The binder covered a surface on an SH3 domain-containing protein from Lutimaribacter made up of several strands and their adjoining loops, with nonpolar and aromatic side chains lying among charged ones. The design was a 73-residue minibinder.

Target sequence: MLRCWMAVGLMLAGPAMADPFRVTGVAADDFLNVRAGPSTRFEVVAQLPNGSGGLSKEVCALVKPAPDAANRADLPEWCAISQGGAILGWVNARYLSPDSGAPADLPLMRGFRGDDDPCRLVGESAATVNYLDHTRWLVGCPAGSAGLAEILEEFGGDEVDRIGGYVLISVPGAE

Starting binder: MKKEIESVDIYPEDKGDYYENRVEVKYKDGKIKRMKFIYGGDSDDDDEDEKVISAKSLKSLSKFVNELKKFIQ

Here is the predicted structure of the unmutated complex.
């Protein structure tokens, strides 16, 4: 009867293979446009509020106005990005920053559903200590992230707070 | 994995009836590879100096990204 449970403990991968990124430099009442191609001439296919996290750069390039443009200084860099394993589109890379600068009072750890998950496990701080429960996970999702609804609905999470553009959700743990 | 890339440049162009993205990859050893991705229409361009990939939809976002990633590698 006892199968090797693979008492492996955690099946999560180690540190993320791609450096996670977040949206920075966007006004609080505005959005970063995600486009079908690498310039403002392409249609908008999604919008990300400032502080959107869990983004990965899939490919980046300098965008020239014409094939014979020689001056590389001040050319915009555009990146195709993904979130939750899905390619979202192209953004101007000036609005992407490494996610090592998450708010100091939100100790953002590894992704809840995988390394590319915009929703992160949240550790202990003065701001979070009252939401920690050894039988549950504390998860932080950027507001407006696509994965947020799934954590509330399919994982049975309960929203407990909002801090710094993140929605904090207490999720039943698997022990 | 052994190839060191110096730069990746994209020259997006609205051709009216379709969009064209010209890509130039320059390697540190001086080699240059060129690709052209066309979407929103079909290209009748038969230039053999560069790889040409066509898609019929302006919404072929994933195809462009994935082909570019393969091309750079």
């Amino acid at each position: 009867m006892l199968r090797c449970w693979m008492a492996v403990g955690l099946m999560l991968a180690g540190p993320a293979m791609a450096d996670p990124f977040r949206v920075t430099g966007v006004a609080a009442d505005d959005f970063l446009n995600v486009r079908a191609g690498p310039s403002t001439r392409f249609e908008v296919v999604a919008q990300l509020p400032n502080g959107s996290g869990g983004l990965s750069k899939e490919v980046c390039a300098l965008v020239k106005p014409a094939p014979d443009a020689a001056n590389r200084a001040d050319l915009p860099e555009w990146c195709a990005i993904s979130q939750g394993g899905a390619i979202l589109g192209w953004v101007n890379a000036r609005y992407l920053s490494p996610d090592s600068g998450a708010p100091a009072d939100l100790p953002l750890m590894r992704g809840f559903r995988g390394d590319d998950d915009p929703c992160r496990l949240v550790g202990e701080s003065a701001a979070t200590v009252n939401y920690l429960d050894h039988t549950r996970w504390l998860v932080g999702c950027p507001a407006g992230s696509a994965g947020l609804a799934e954590i509330l609905e399919e994982f049975g999470g309960d929203e407990v707070d909002r801090i710094g553009g993140y929605v904090l959700i207490s999720v039943p743990g698997a022990e | 994995m052994k190839k060191e890339i110096e730069s990746v440049d994209i020259y997006p162009e609205d051709k009216g009836d379709y969009y064209e993205n010209r890509v130039e990859v320059k390697y540190k050893d001086g080699k240059i590879k060129r690709m052209k991705f066309i979407y929103g229409g079909d290209s009748d361009d038969d230039d053999e100096d560069e790889k040409v990939i066509s898609a019929k939809s302006l919404k072929s976002l994933s195809k462009f990204v994935n082909e570019l990633k393969k091309f750079i590698q």

All structures and binding outcomes here were computed rather than measured. Each variant was compared with the parent, the best design up to that point. Mutations always refer to the binder.

## Variant 1: D9N

D9, in the binder's first strand, packed against target K64 and formed a salt bridge with it. Checked in silico, D9N looked like a wash, and the parent stayed. Asparagine kept the packing without the charge, suggesting that this ion pair contributed little.

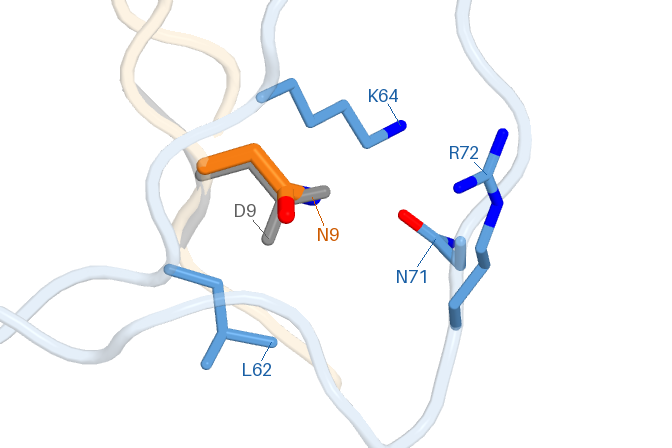
D9N near target L62, K64 and R72, with the old side chain gray, the new one orange and target residues blue. Each close-up shows one of several predicted models, with close polar atoms joined by dashes; the text counts only contacts that most of the models share.

## Variant 2: F64R/V65R

On the binder's helix, F64 touched target P38 and W90, while V65 touched A80, I87 and W90. Swapping in F64R/V65R was predicted to leave a far weaker binder. No reliable bound arrangement emerged. Two long, charged side chains probably suited this nonpolar patch poorly, though their effects were not separated.

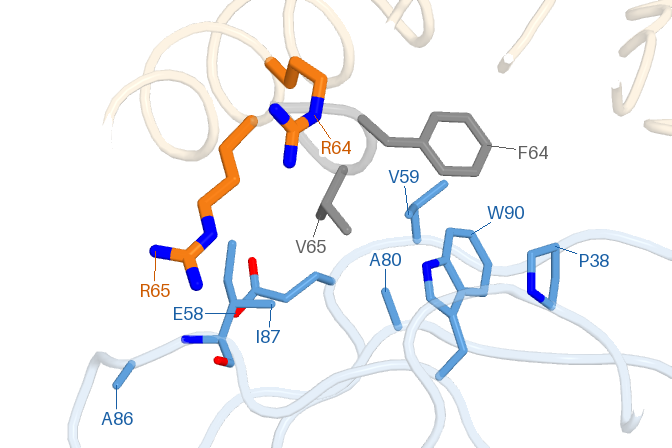
F64R/V65R laid onto the parent's pose, near target P38, A80, I87 and W90.

## Variant 3: Y19M/L58P

Y19, in the second strand, only grazed target R41, and loop residue L58 only grazed A36. From what the model said, Y19M/L58P likely enhanced binding, and it became the parent.

M19 packed against target F42 and P58 against V45. Binder D14 also gained a salt bridge to R41 and Y39 reached A36, although V65 lost W90. Two marginal contacts had given way to nonpolar packing, which may explain the pair's gain.

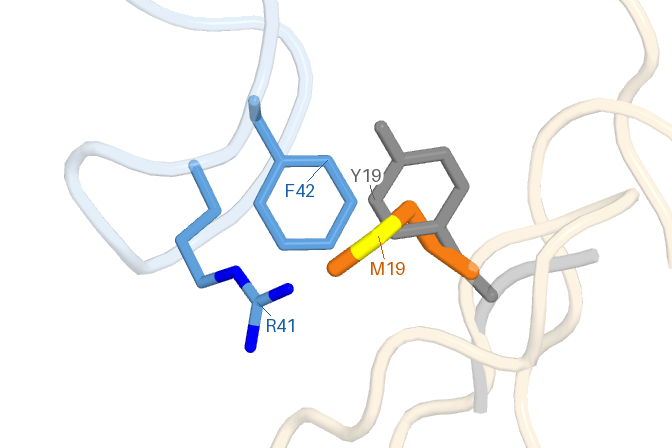
Y19M beside target R41 and F42.

## Variant 4: I10M/P12R

Binder I10 lay against target P38, A61 and W90, and its backbone hydrogen-bonded to L62 and K64. P12 touched V63. The I10M/P12R form gripped far less tightly in the prediction.

The binder shifted, and M10 kept only P38, losing the backbone bonds. R12 reached target F42 and paired with E43, but this apparently could not make up for the disrupted strand pairing.

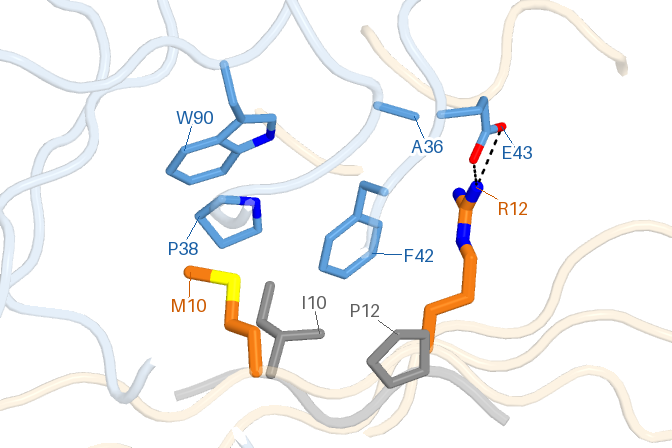
I10M/P12R near target P38, F42, E43 and W90, with the parent laid onto the new pose.

## Variant 5: V65L/K69Y

Binder V65 sat against target E58, A80 and I87, while K69 touched V59 and formed a salt bridge with E58. In silico, V65L/K69Y looked like a large downgrade.

L65 retained only I87, and Y69 traded the salt bridge for a hydrogen bond to E58. Leucine's different shape, the lost charge, or both could have been responsible.

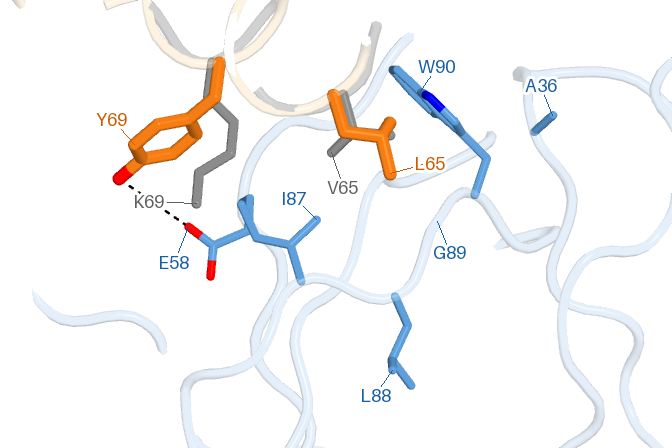
V65L/K69Y near target E58, I87 and W90, with the parent laid onto the new pose.

## Variant 6: P58R/V65W

Binder P58 rested on target V45, and V65 on E58, A80 and I87. Introducing P58R/V65W was expected to weaken binding greatly. The model could not place this binder with confidence. Tryptophan may have been too bulky for the valine's site, but arginine's share was unknown.

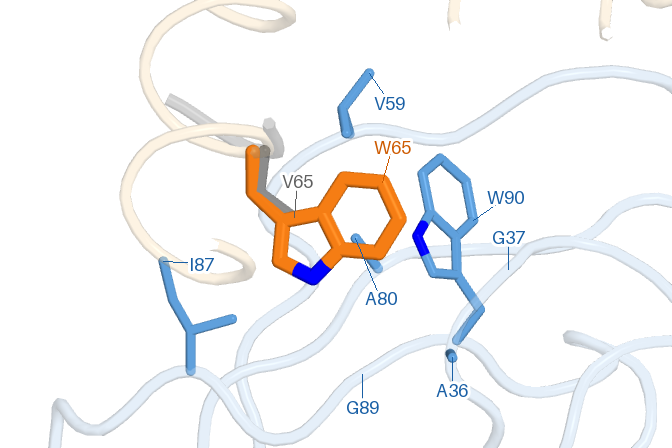
V65W laid onto the parent's pose, near target V59, A80, I87 and W90.

## Variant 7: S62R

Helix residue S62 touched target I87. According to the model, S62R likely had little effect on binding, so the parent stayed. Arginine kept that contact and added a salt bridge to target D116. Exposed ion pairs often gain little over contact with water, which may have applied here.

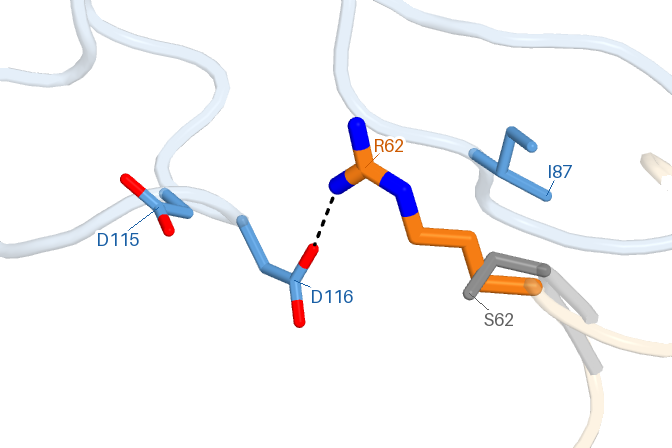
S62R near target I87, D115 and D116.

## Variant 8: I10H/D14N

Binder I10 packed against target P38, A61 and W90 within the paired strand, and D14 formed a salt bridge with R41. The I10H/D14N form had a much looser predicted grip.

H10 touched P38, A61 and V63 but lost W90 and the backbone bonds, while N14 made no lasting contact. As in variant 4, replacing I10 coincided with lost pairing, suggesting that the branched, strand-favoring isoleucine helped hold the strand in place.

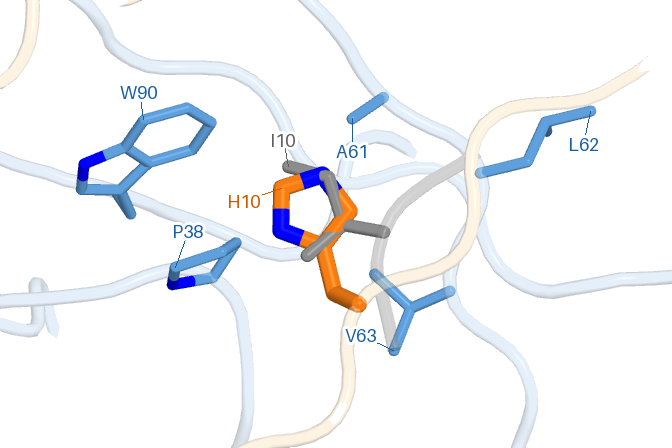
I10H among target P38, A61, V63 and W90.

## Variant 9: Y39M/P58K/I72L

Y39, in the third strand, touched target A36 and F42 and hydrogen-bonded to E43. Binder P58 touched V45, and I72 brushed V59. Computationally, Y39M/P58K/I72L looked like an upgrade, and it became the parent.

M39 kept A36 and F42, K58 had no stable contact, and L72 still only brushed V59. Binder F64 gained P38 and V65 regained W90, while D14 lost R41. The helix may have settled better on the nonpolar patch, but no single mutation could be credited.

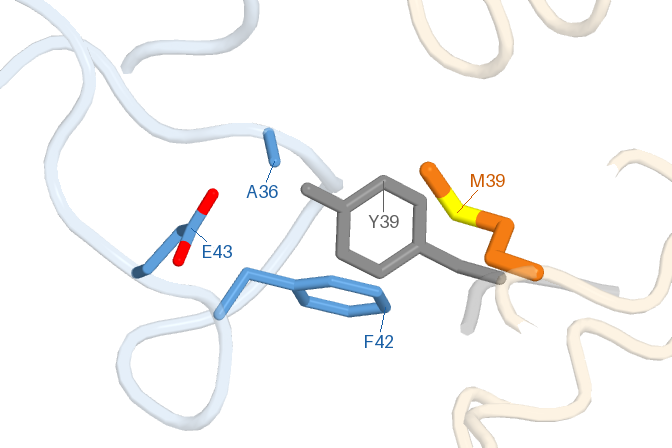
Y39M beside target A36, F42 and E43.

## Variant 10: Y11A/E24F/L68V

Binder Y11 lay along the target loop from K64 to P67, E24 had no steady contact, and L68 touched V59 and W90. Swapping in Y11A/E24F/L68V left an about equally good binder by prediction, and the parent was retained.

A11 kept A66 and P67, while V68 barely reached V59. F24 packed against P67, as did binder E13 and R22, so new contacts may have offset the losses.

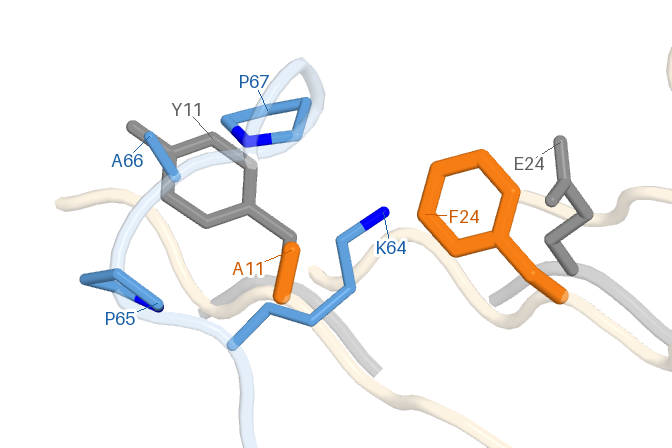
Y11A/E24F beside target K64, P65, A66 and P67.

## Variant 11: V52T

V52, in the fourth strand, made no regular contact with the target. The model indicated that V52T likely left binding about the same, and it was not kept. Threonine, similar in shape, also stayed clear of the interface.

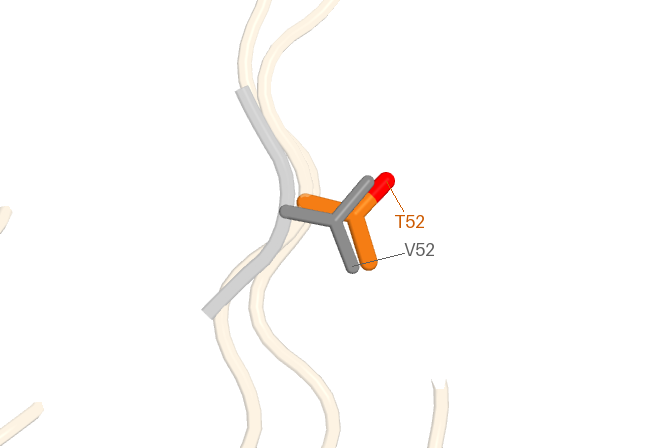
V52T, with no target residue close enough to be drawn.

## Variant 12: L61V

Helix residue L61 packed against target A36 and G89. The L61V form gripped more tightly in the model and became the parent.

V61 touched A36 and V45, and binder K59 gained packing on V45 and a salt bridge with E43. Although F64 lost P38 and V65 lost W90, the shorter side chain plausibly let this end of the helix and its neighboring loop sit closer.

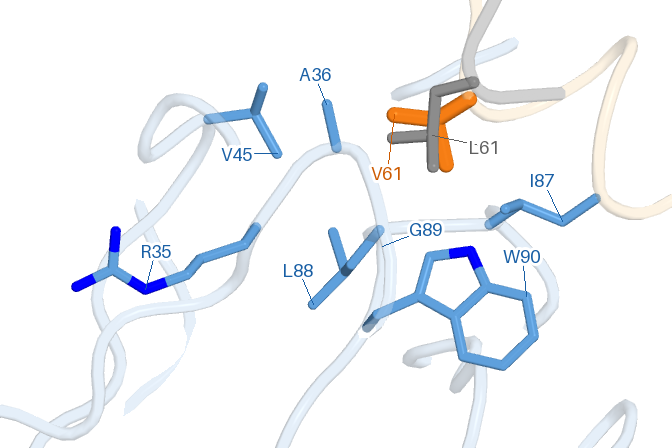
L61V near target A36, V45, G89 and W90.

## Variant 13: I5V/R22I/L68F

Binder I5 had no persistent contact, R22 skimmed target P67, and L68 touched V59 and W90. Checked in silico, I5V/R22I/L68F looked like a major downgrade.

Neither V5 nor I22 engaged the target. F68 kept the leucine's partners, but binder I10 lost W90, Y11 lost P65 and P12 lost F42. The larger ring may have disturbed the first strand's seating.

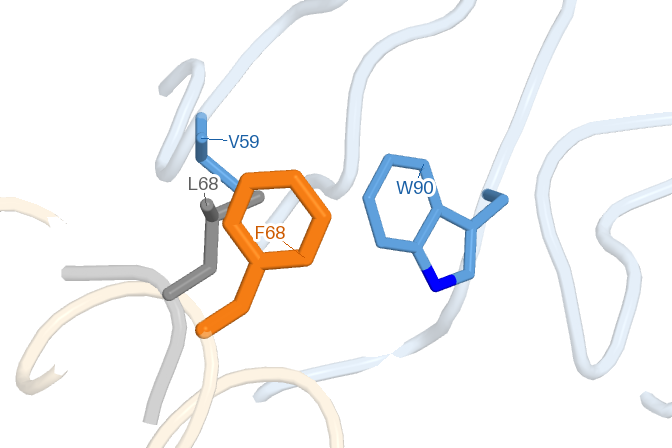
L68F against target V59 and W90.

## Variant 14: E6A/D14Y/L68F

Binder E6 made no steady contact, D14 was again paired with target R41 in this parent, and L68 touched V59 and W90. E6A/D14Y/L68F was predicted to give a much weaker binder.

A6 remained free, Y14 packed on R41 without a salt bridge, and F68 kept V59 and W90. Binder I10 again lost W90. That repetition pointed to crowding by phenylalanine, though L68F was never tested alone.

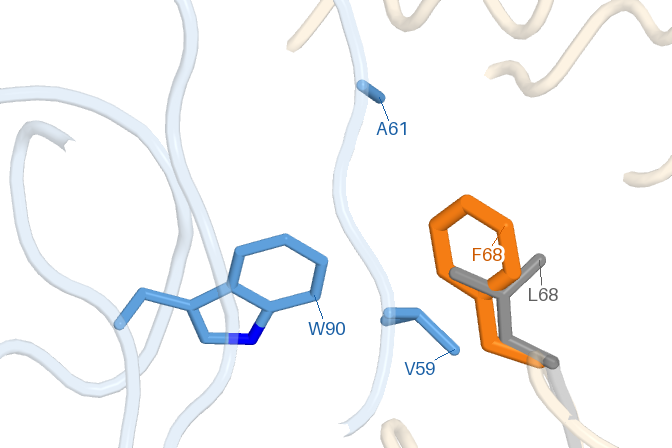
L68F near target V59, A61 and W90.

## Variant 15: D14K/M19Y/M39Y

Binder D14 paired with target R41, M19 touched R41 and F42, and M39 touched A36 and F42. By the model's account, D14K/M19Y/M39Y likely diminished binding sharply.

K14 made no stable contact. Both restored tyrosines touched F42, and Y39 hydrogen-bonded to the backbone of A36, but binder K59 lost its salt bridge to E43. Repulsion between K14 and target R41, or the stiffer rings near F42, could have contributed.

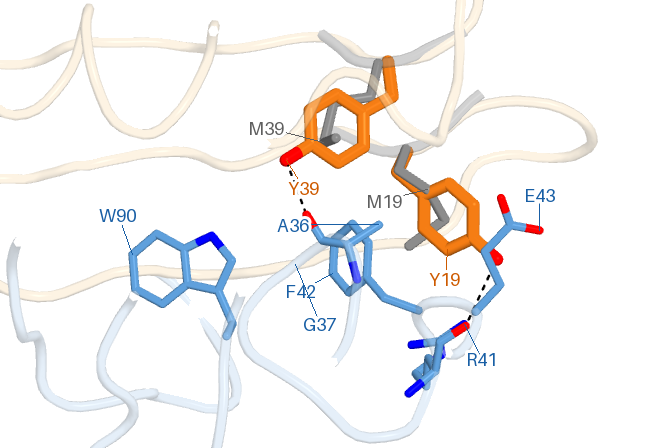
M19Y/M39Y near target A36, R41, F42 and E43.

## What the target asks of a binder

The best design was variant 12, carrying Y19M/Y39M/L58K/L61V/I72L relative to the start. Its predicted binding was far better than the starting design's, and its interface was modelled with confidence.

Final binder: MKKEIESVDIYPEDKGDYMENRVEVKYKDGKIKRMKFIMGGDSDDDDEDEKVISAKSKKSVSKFVNELKKFLQ

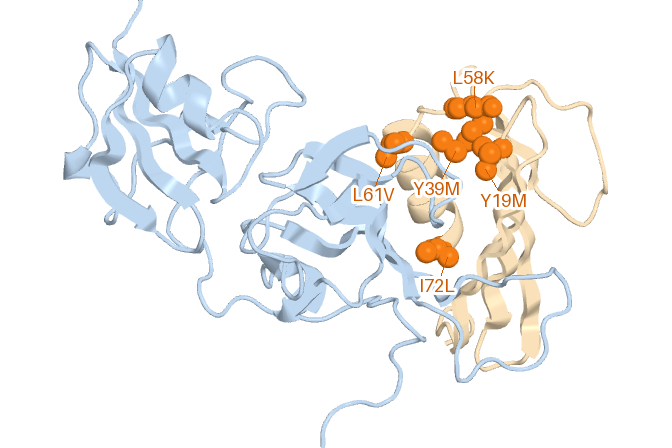
The final complex, with the target pale blue, the binder pale orange and side chains that differ from the start as orange spheres.

The predictions favored a first strand paired through binder V8 and I10 with the backbone of target L62 and K64, with isoleucine at position 10 packing on P38, A61 and W90. On the helix they favored closely fitted nonpolar residues: V61 against target A36 and V45, F64 against W90, V65 against A80 and I87, and L68 against V59 and W90. Flexible methionines at binder positions 19 and 39 suited target F42, although they were only tested alongside other mutations.

Around this core, the best design paired binder D14, K59 and K69 with target R41, E43 and E58, respectively. Removing the charge at binder position 9 or adding one at 62 made little predicted difference. The predictions argued against replacing I10, enlarging positions 65 or 68, and putting charges on the patch around target W90, with the caution that each warning came from combined mutations.